The target was a YbaB/EbfC DNA-binding family protein from Micromonosporaceae.

Target sequence: MAERARRIREAVTVASAELTSEDHAVTVVVGPGGAVRDLQFTSRAARYTGAELGALVVRTIREATGLLQRDLAETLAEITGRRDAAPFAPLPTPAQLRAELDRDAGTPR

Starting nanobody, numbered sequentially along its chain: QVQLQESGGGLVQAGGSLRLSCTASGRISSNYVMGWFRQAPGKDREFVAAIRLGGGRTDNAGSVKGRFTISRDNAKNTVYLQMNSLKPEDTAVYYCAALRGSLTSSDGAYLYWGQGTQVTVSS

The predicted pose of the binder on its target:
Amino acid sequence: MAERARRIREAVTVASAELTSEDHAVTVVVGPGGAVRDLQFTSRAARYTGAELGALVVRTIREATGLLQRDLAETLAEITGRRDAAPFAPLPTPAQLRAELDRDAGTPR
Amino acid sequence: QVQLQESGGGLVQAGGSLRLSCTASGRISSNYVMGWFRQAPGKDREFVAAIRLGGGRTDNAGSVKGRFTISRDNAKNTVYLQMNSLKPEDTAVYYCAALRGSLTSSDGAYLYWGQGTQVTVSS
Repeated sequence: MAERARRIREAVTVASAELTSEDHAVTVVVGPGGAVRDLQFTSRAARYTGAELGALVVRTIREATGLLQRDLAETLAEITGRRDAAPFAPLPTPAQLRAELDRDAGTPR
Repeated sequence: QVQLQESGGGLVQAGGSLRLSCTASGRISSNYVMGWFRQAPGKDREFVAAIRLGGGRTDNAGSVKGRFTISRDNAKNTVYLQMNSLKPEDTAVYYCAALRGSLTSSDGAYLYWGQGTQVTVSS
């Protein structure tokens, strides 16, 4: 359905995860494909060497990306499996989902 | 699944204040955004404000900036819209909405919607 494809595109567009490191030195925001959208430091970051801070940032990005992937997968499952008042076609195959994302006027399964 | 219930709408004089509440039930976490949209008769639905539950970052539409404040109480799974200095043009049905991800003003990104609460501002 065109509405489902639009919701999928919107969900991917806004997908993000924010993670603060356990020591509260670093906060990252990531988007799909591991894109880093924001990186914030607190004064605690000043206690690290450059190499230590770099390793912490990379680790924090990796963890945030994993959280994002899980959240996005759940959101997409809810959109494709949703059976509320709007009539839904059954869940599309991977090929049908690709066709829905490429089209935006109505979707076969 | 998340269900949203708005409350706090009503009739108020221009210049007055109201506070809307939206309580979420179901699975909700810090990676959710909750927000408010409004729709006046004969007009398109319009973004009002949104807040990310994790971290509390907010966004406000320019038309309400400085007058409306969005806030959250994560212990109660509730988001508030404090509306001050109300004007007749603020009259609308106000809808609570939620999504997982980043703040956005695009209503198409919001996955869950409340039933709406009427706000009427008399001159």

All structures and binding outcomes here were predicted by computer rather than measured.

Round 1 made the CDR3 mutation S102R, and the predicted affinity class improved. The starting nanobody could not be placed reliably on the target, whereas this variant could. Its Arg102 hydrogen-bonded to the backbone of target Thr13, paired backbone to backbone with Val14, and lay against Val14 and Ser16. The longer side chain may have helped seat the loop, despite the like charge of target Arg37 nearby. This variant became the template, the best design so far and the basis for further mutations.

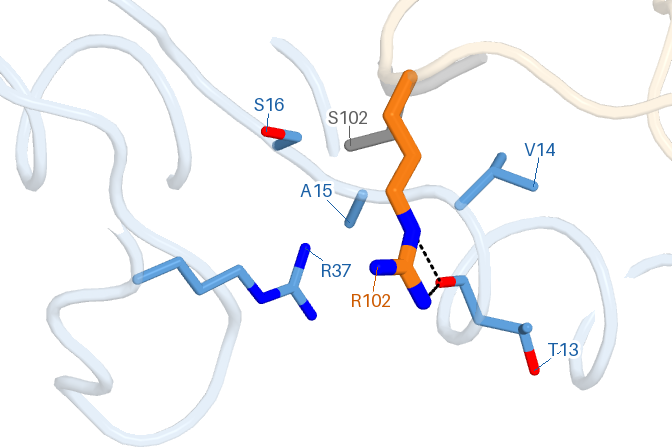
S102R beside target Thr13, Val14, Ser16 and Arg37, with the old side chain in gray, the new one in orange and target residues in blue. In every panel, a dashed line is a polar contact in that particular model; the text goes by what most predictions agree on, which may be fewer bonds.

In round 2, the CDR3 variant L99F/G101S/S106G was benchmarked against the template and ranked far lower for predicted binding. Binder Leu99 had rested on target Val14, Gly101 had grazed Val14 and Ser16, and Ser106 had hydrogen-bonded to Glu10. The variant had no dependable binding mode. Crowding around Val14 and loss of the serine hydroxyl were both plausible causes, but their effects could not be separated.

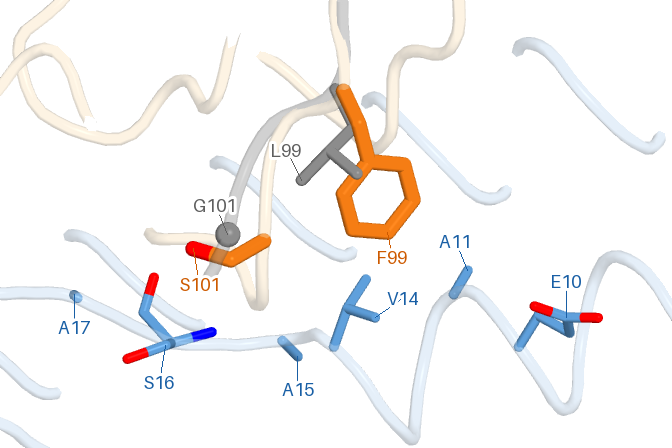
L99F and G101S overlaid on the template's pose, near target Glu10, Val14 and Ser16.

N31G/R52K/R100D, placed in the template in round 3, shifted predicted binding very unfavorably and left the docking uncertain. In CDR1, Asn31 had hydrogen-bonded to target Asp71 and the Ser16 backbone. In CDR2, Arg52 had formed a salt bridge with target Glu18, and in CDR3, Arg100 had contacted target Asp71, Thr75 and Glu78. An aspartate facing that acidic helix was probably repelled, although all three mutations altered contacting residues.

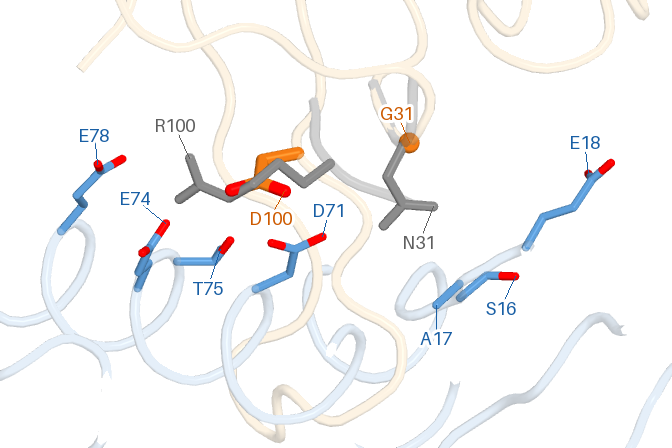
N31G and R100D overlaid on the template's pose, with target Ser16, Ala17, Asp71, Thr75 and Glu78.

For L111I in round 4, the predicted affinity class was essentially unaltered. Leu111 in CDR3 had leaned on target Glu78 alone, while isoleucine also reached Thr75 and Ile79 on the same helix. Touching more residues thus brought no evident benefit by itself, and the template kept its leucine.

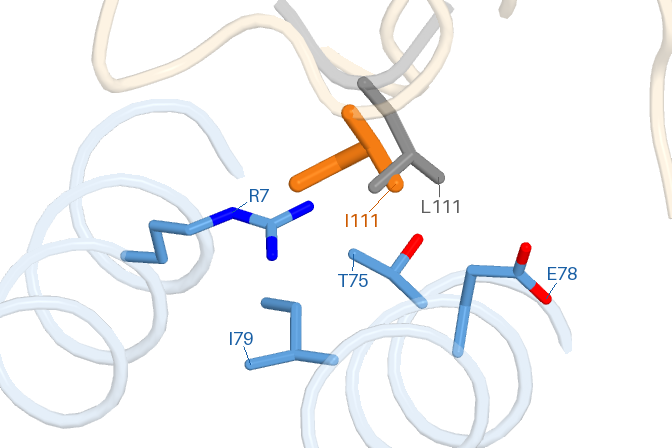
L111I beside target Thr75, Glu78 and Ile79.

Measured up against the template in round 5, the A109L variant ranked far lower for modelled binding. The methyl group of Ala109 in CDR3 had sat against target Val14, and with leucine no convincing complex emerged. Because this was a single mutation, the loss belonged to that position. The likely reason was space: a larger hydrophobic side chain helps only where there is room to bury it.

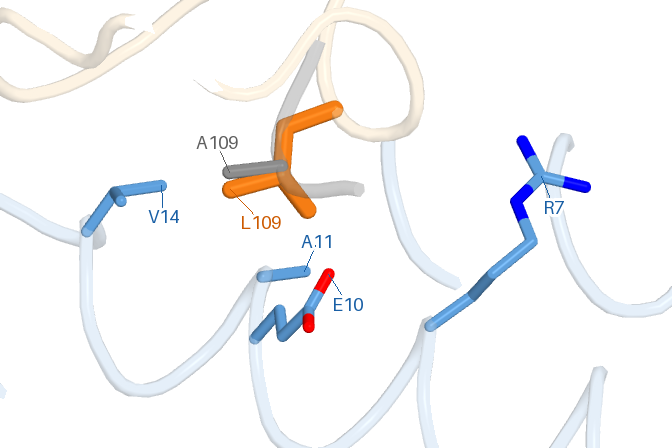
A109L near target Arg7, Glu10, Ala11 and Val14.

Round 6 put R52K/R100K/L111I into the template and shifted predicted binding favorably. Binder Lys52 gave up the salt bridge to target Glu18 and found no regular partner. Lys100 traded arginine's links to target Thr75 and Glu78 for salt bridges with Asp71 and Glu74. Ile111 again met target Thr75, Glu78 and Ile79, while binder Tyr112 lost a hydrogen bond to Glu78. Since L111I alone had been neutral, the gain presumably needed at least one of the lysines. All three mutations were carried forward.

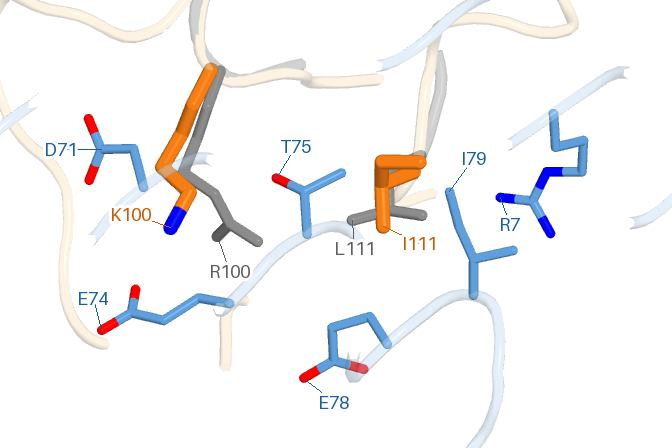
R100K and L111I along target Asp71, Glu74, Thr75, Glu78 and Ile79.

With R57A/Y110T in round 7, the predicted affinity class was severely compromised. Arg57 in CDR2 had formed a salt bridge with target Glu18, whereas Tyr110 in CDR3 had only brushed target Arg7. The variant could not be docked with confidence. Either the missing charge or the missing aromatic ring could have been responsible.

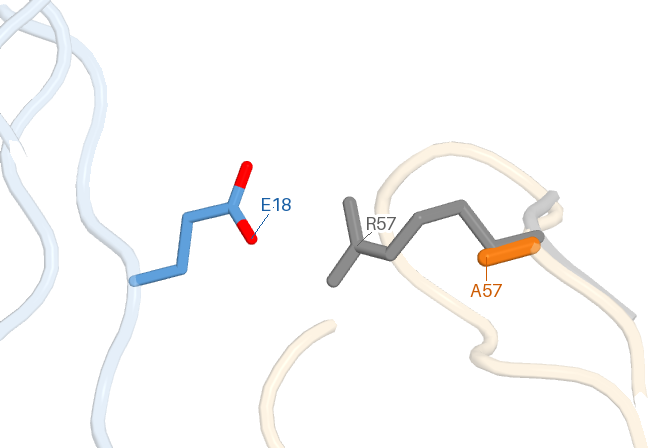
R57A overlaid on the template's pose, opposite target Glu18.

Round 8 benchmarked Y110H against the template, and it ranked far lower for predicted binding, with no settled position on the target. The faint contact between binder Tyr110 and target Arg7 did not explain so large a loss. Both variants lacking this tyrosine had fared badly, so it may have supported the shape of CDR3.

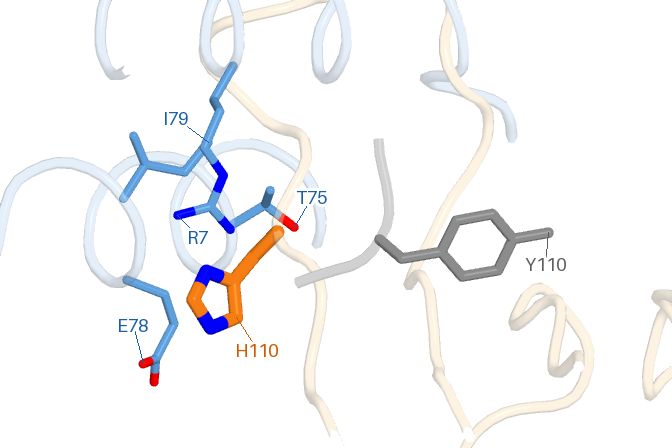
Y110H overlaid on the template's pose, near target Arg7, Glu78 and Ile79.

G108L/A109K, introduced in round 9, moved computed binding sharply in the unfavorable direction. Binder Gly108 had skimmed target Arg6, Arg7 and Glu10, while Ala109 had touched Val14 and hydrogen-bonded through its backbone to Glu10. No reliable arrangement replaced these contacts. As with A109L, the result suggested that this stretch of CDR3 ran too close to the target helix to accept bulk.

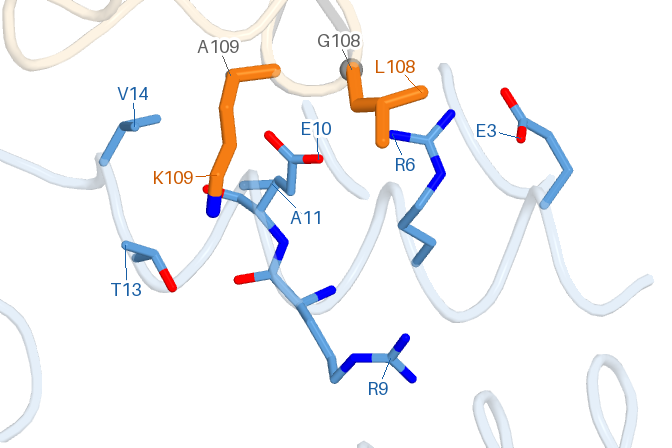
G108L/A109K overlaid on the template's pose, against target Arg6, Glu10 and Val14.

For K100Y/R102E in round 10, the predicted affinity class improved. Binder Tyr100 exchanged lysine's salt bridges for packing against target Ser16, Leu68 and Asp71. Glu102 kept the backbone pairing with target Val14, hydrogen-bonded to Ser16 and removed the positive charge near Arg37.

Other contacts moved as well. Arg27 in CDR1 gained a salt bridge to target Asp71 and lay against the like-charged Arg70. Binder Asn31 lost its hydrogen bonds to Ser16 and Asp71, and binder Arg57 its bridge to Glu18. Aromatic packing may have outweighed those losses, though this round alone could not assign credit. The double mutant became the template.

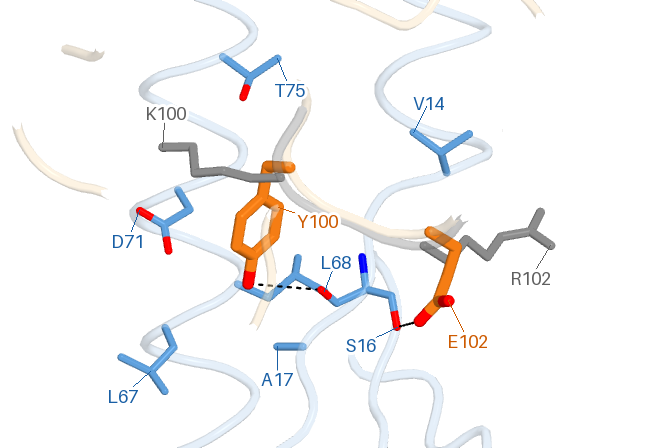
K100Y/R102E among target Val14, Ser16, Leu68 and Asp71.

Compared with this template in round 11, N31Q/L53W/E102R ranked far lower for predicted binding. Binder Gln31 preserved asparagine's contacts with target Ala17 and the Glu18 backbone, and Arg102 kept the Val14 pairing but let go of Ser16. Position 53 in CDR2 made no consistent contact as either leucine or tryptophan. Binder Arg27 stopped packing against target Arg70, while Arg57 regained its bridge to Glu18. These modest changes did not account for the size of the drop.

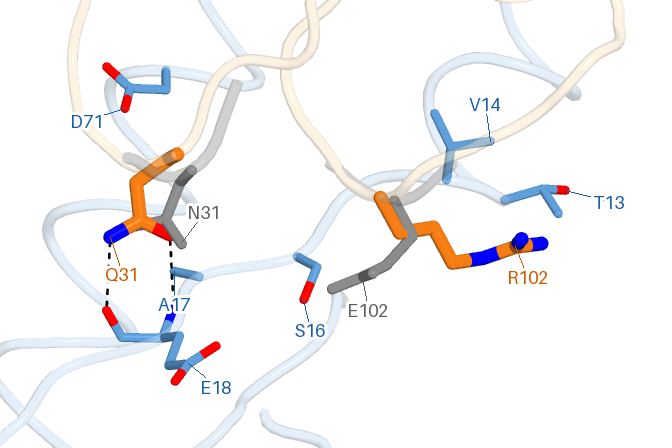
N31Q and E102R near target Val14, Ser16, Ala17 and Glu18.

E102R alone, placed in the template in round 12, left predicted binding about where it was. Arginine swapped the hydrogen bond to target Ser16 for one to the Thr13 backbone and again approached Arg37, while the backbone pairing with Val14 persisted. Either charge was therefore tolerated. This pointed to K100Y for the gain in round 10, and implicated N31Q, L53W or both in the loss in round 11. The template retained Glu102.

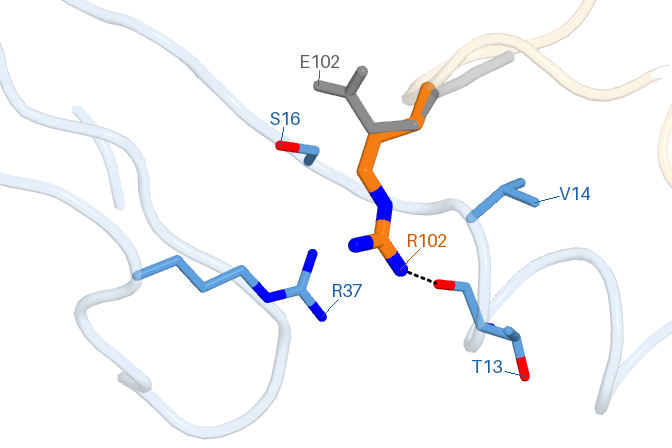
E102R beside target Thr13, Val14, Ser16 and Arg37.

The predicted affinity class for N31T, in round 13, was heavily compromised. Binder Asn31 had rested on target Ala17 and hydrogen-bonded to the backbone of Glu18, both in a strand. The threonine variant gave no trustworthy complex. Threonine branches close to the main chain and has a shorter polar reach, so it probably could not reproduce the geometry of the amide.

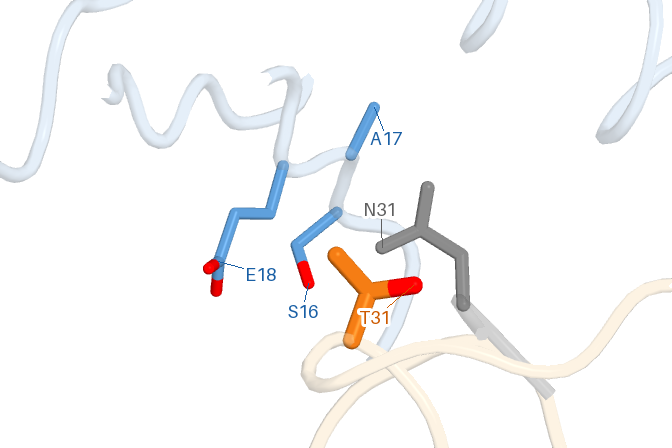
N31T next to target Ser16, Ala17 and Glu18.

Benchmarked against the template in round 14, R27H/S106A/I111L ranked lower for modelled binding. Binder His27 lost arginine's contacts with target Arg70 and Asp71. Ala106 touched target Glu10 without serine's hydrogen bond, and Leu111 no longer reached Ile79. Binder Tyr100 and Glu102 also drew away from target Ser16, while Asp107 gained a salt bridge to target Arg6 but came near the like-charged Glu10. Several small losses may have added up.

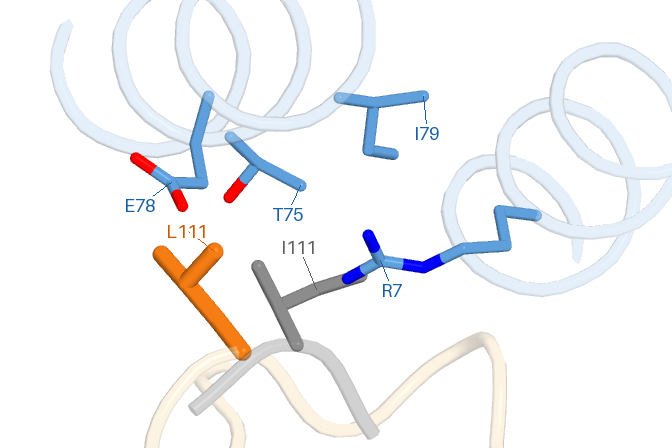
I111L beside target Thr75, Glu78 and Ile79.

Y100L/A109L, placed in the template in round 15, produced a large unfavorable shift in predicted binding, and the nanobody's placement became uncertain. Binder Tyr100 had spanned target Ser16, Leu68 and Asp71, and Ala109 had fitted against Glu10 and Val14. Because A109L alone had been very damaging in an earlier template, this round revealed little about leucine at position 100.

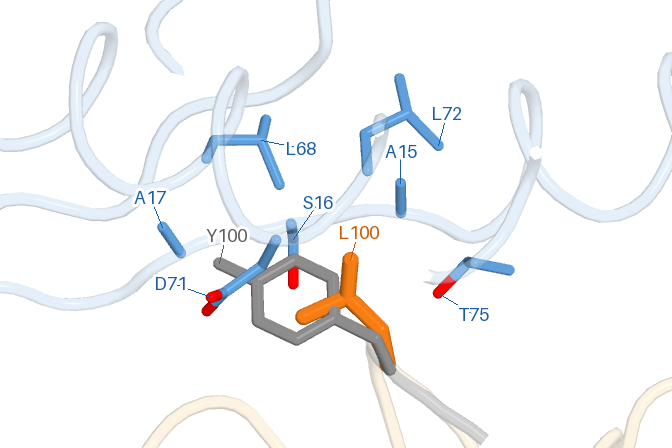
Y100L among target Ser16, Leu68, Asp71 and Leu72.

For T104Q in round 16, the predicted affinity class was compromised. Both threonine and glutamine at this CDR3 position contacted target Val14, but binder Ala109 lost its own packing there, while Tyr100 picked up target Ala15. The longer glutamine may have disturbed the close fit of the loop around the valine.

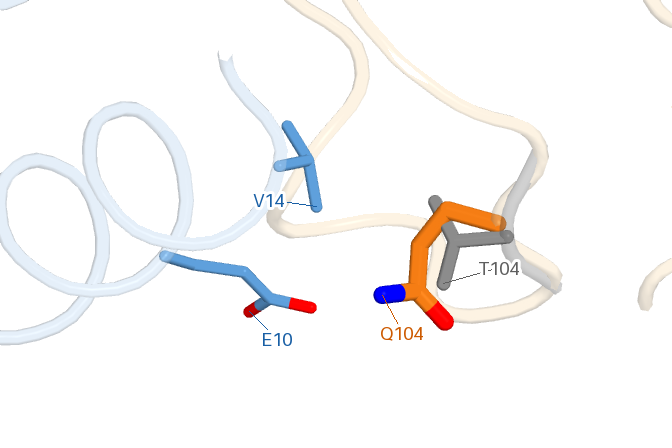
T104Q near target Glu10 and Val14.

Set against the template in round 17, the Y100F variant ranked higher for predicted binding. Binder Phe100 kept the contacts with target Ser16, Leu68 and Asp71 and added Ala15 and Leu72, while Tyr32 in CDR1 gained packing against Asp71. The mutation removed only a hydroxyl, which is costly to bury without a partner. The ring probably settled more fully into this partly hydrophobic site, and the mutation was kept.

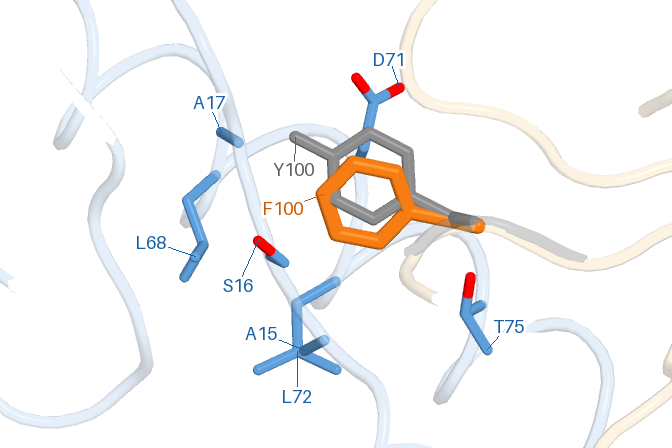
Y100F among target Ala15, Ser16, Leu68, Asp71 and Leu72.

The best design overall carried R52K/R100F/S102E/L111I relative to the start. It ranked far higher for predicted binding than the starting nanobody, and its interface was modelled with confidence.

Final sequence: QVQLQESGGGLVQAGGSLRLSCTASGRISSNYVMGWFRQAPGKDREFVAAIKLGGGRTDNAGSVKGRFTISRDNAKNTVYLQMNSLKPEDTAVYYCAALFGELTSSDGAYIYWGQGTQVTVSS

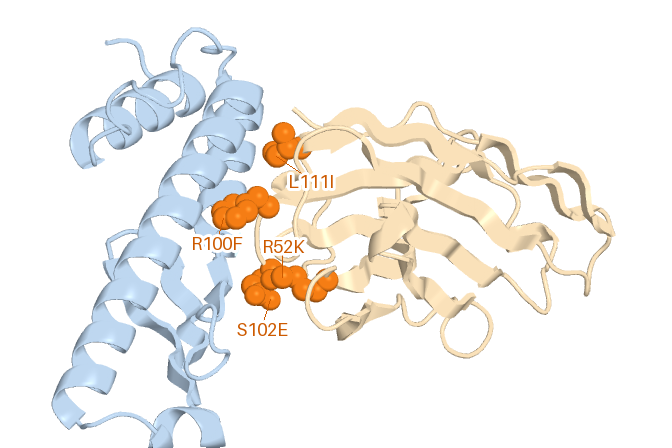
The whole final complex, with the target in pale blue, the binder in pale orange and the side chains of R52K/R100F/S102E/L111I as orange spheres.

Taken together, the predictions favored an interface carried mainly by CDR3. At binder position 100 they preferred an aromatic ring, phenylalanine above tyrosine, lodged between the target's Ala15 and Ser16 loop and its Leu68, Asp71 and Leu72 helix. Position 102 paired its backbone with target Val14 and accepted glutamate or arginine. Around target Glu10 and Val14, the favored binder residues were compact: Thr104, Ser106, Gly108 and especially Ala109. Position 111 took isoleucine or leucine against target Glu78. In CDR1, the predictions favored Asn31 against the target strand, with Arg27 and Tyr32 engaging target Asp71, although neither of those two was tested alone.

The clearest things to avoid for predicted binding were added bulk at binder position 109, glutamine at 104, threonine at 31, and replacement of Tyr110, however slight its contact appeared. Aspartate at 100 and larger residues at 99, 101 or 108 were also suspect, but only on the evidence of combined mutations.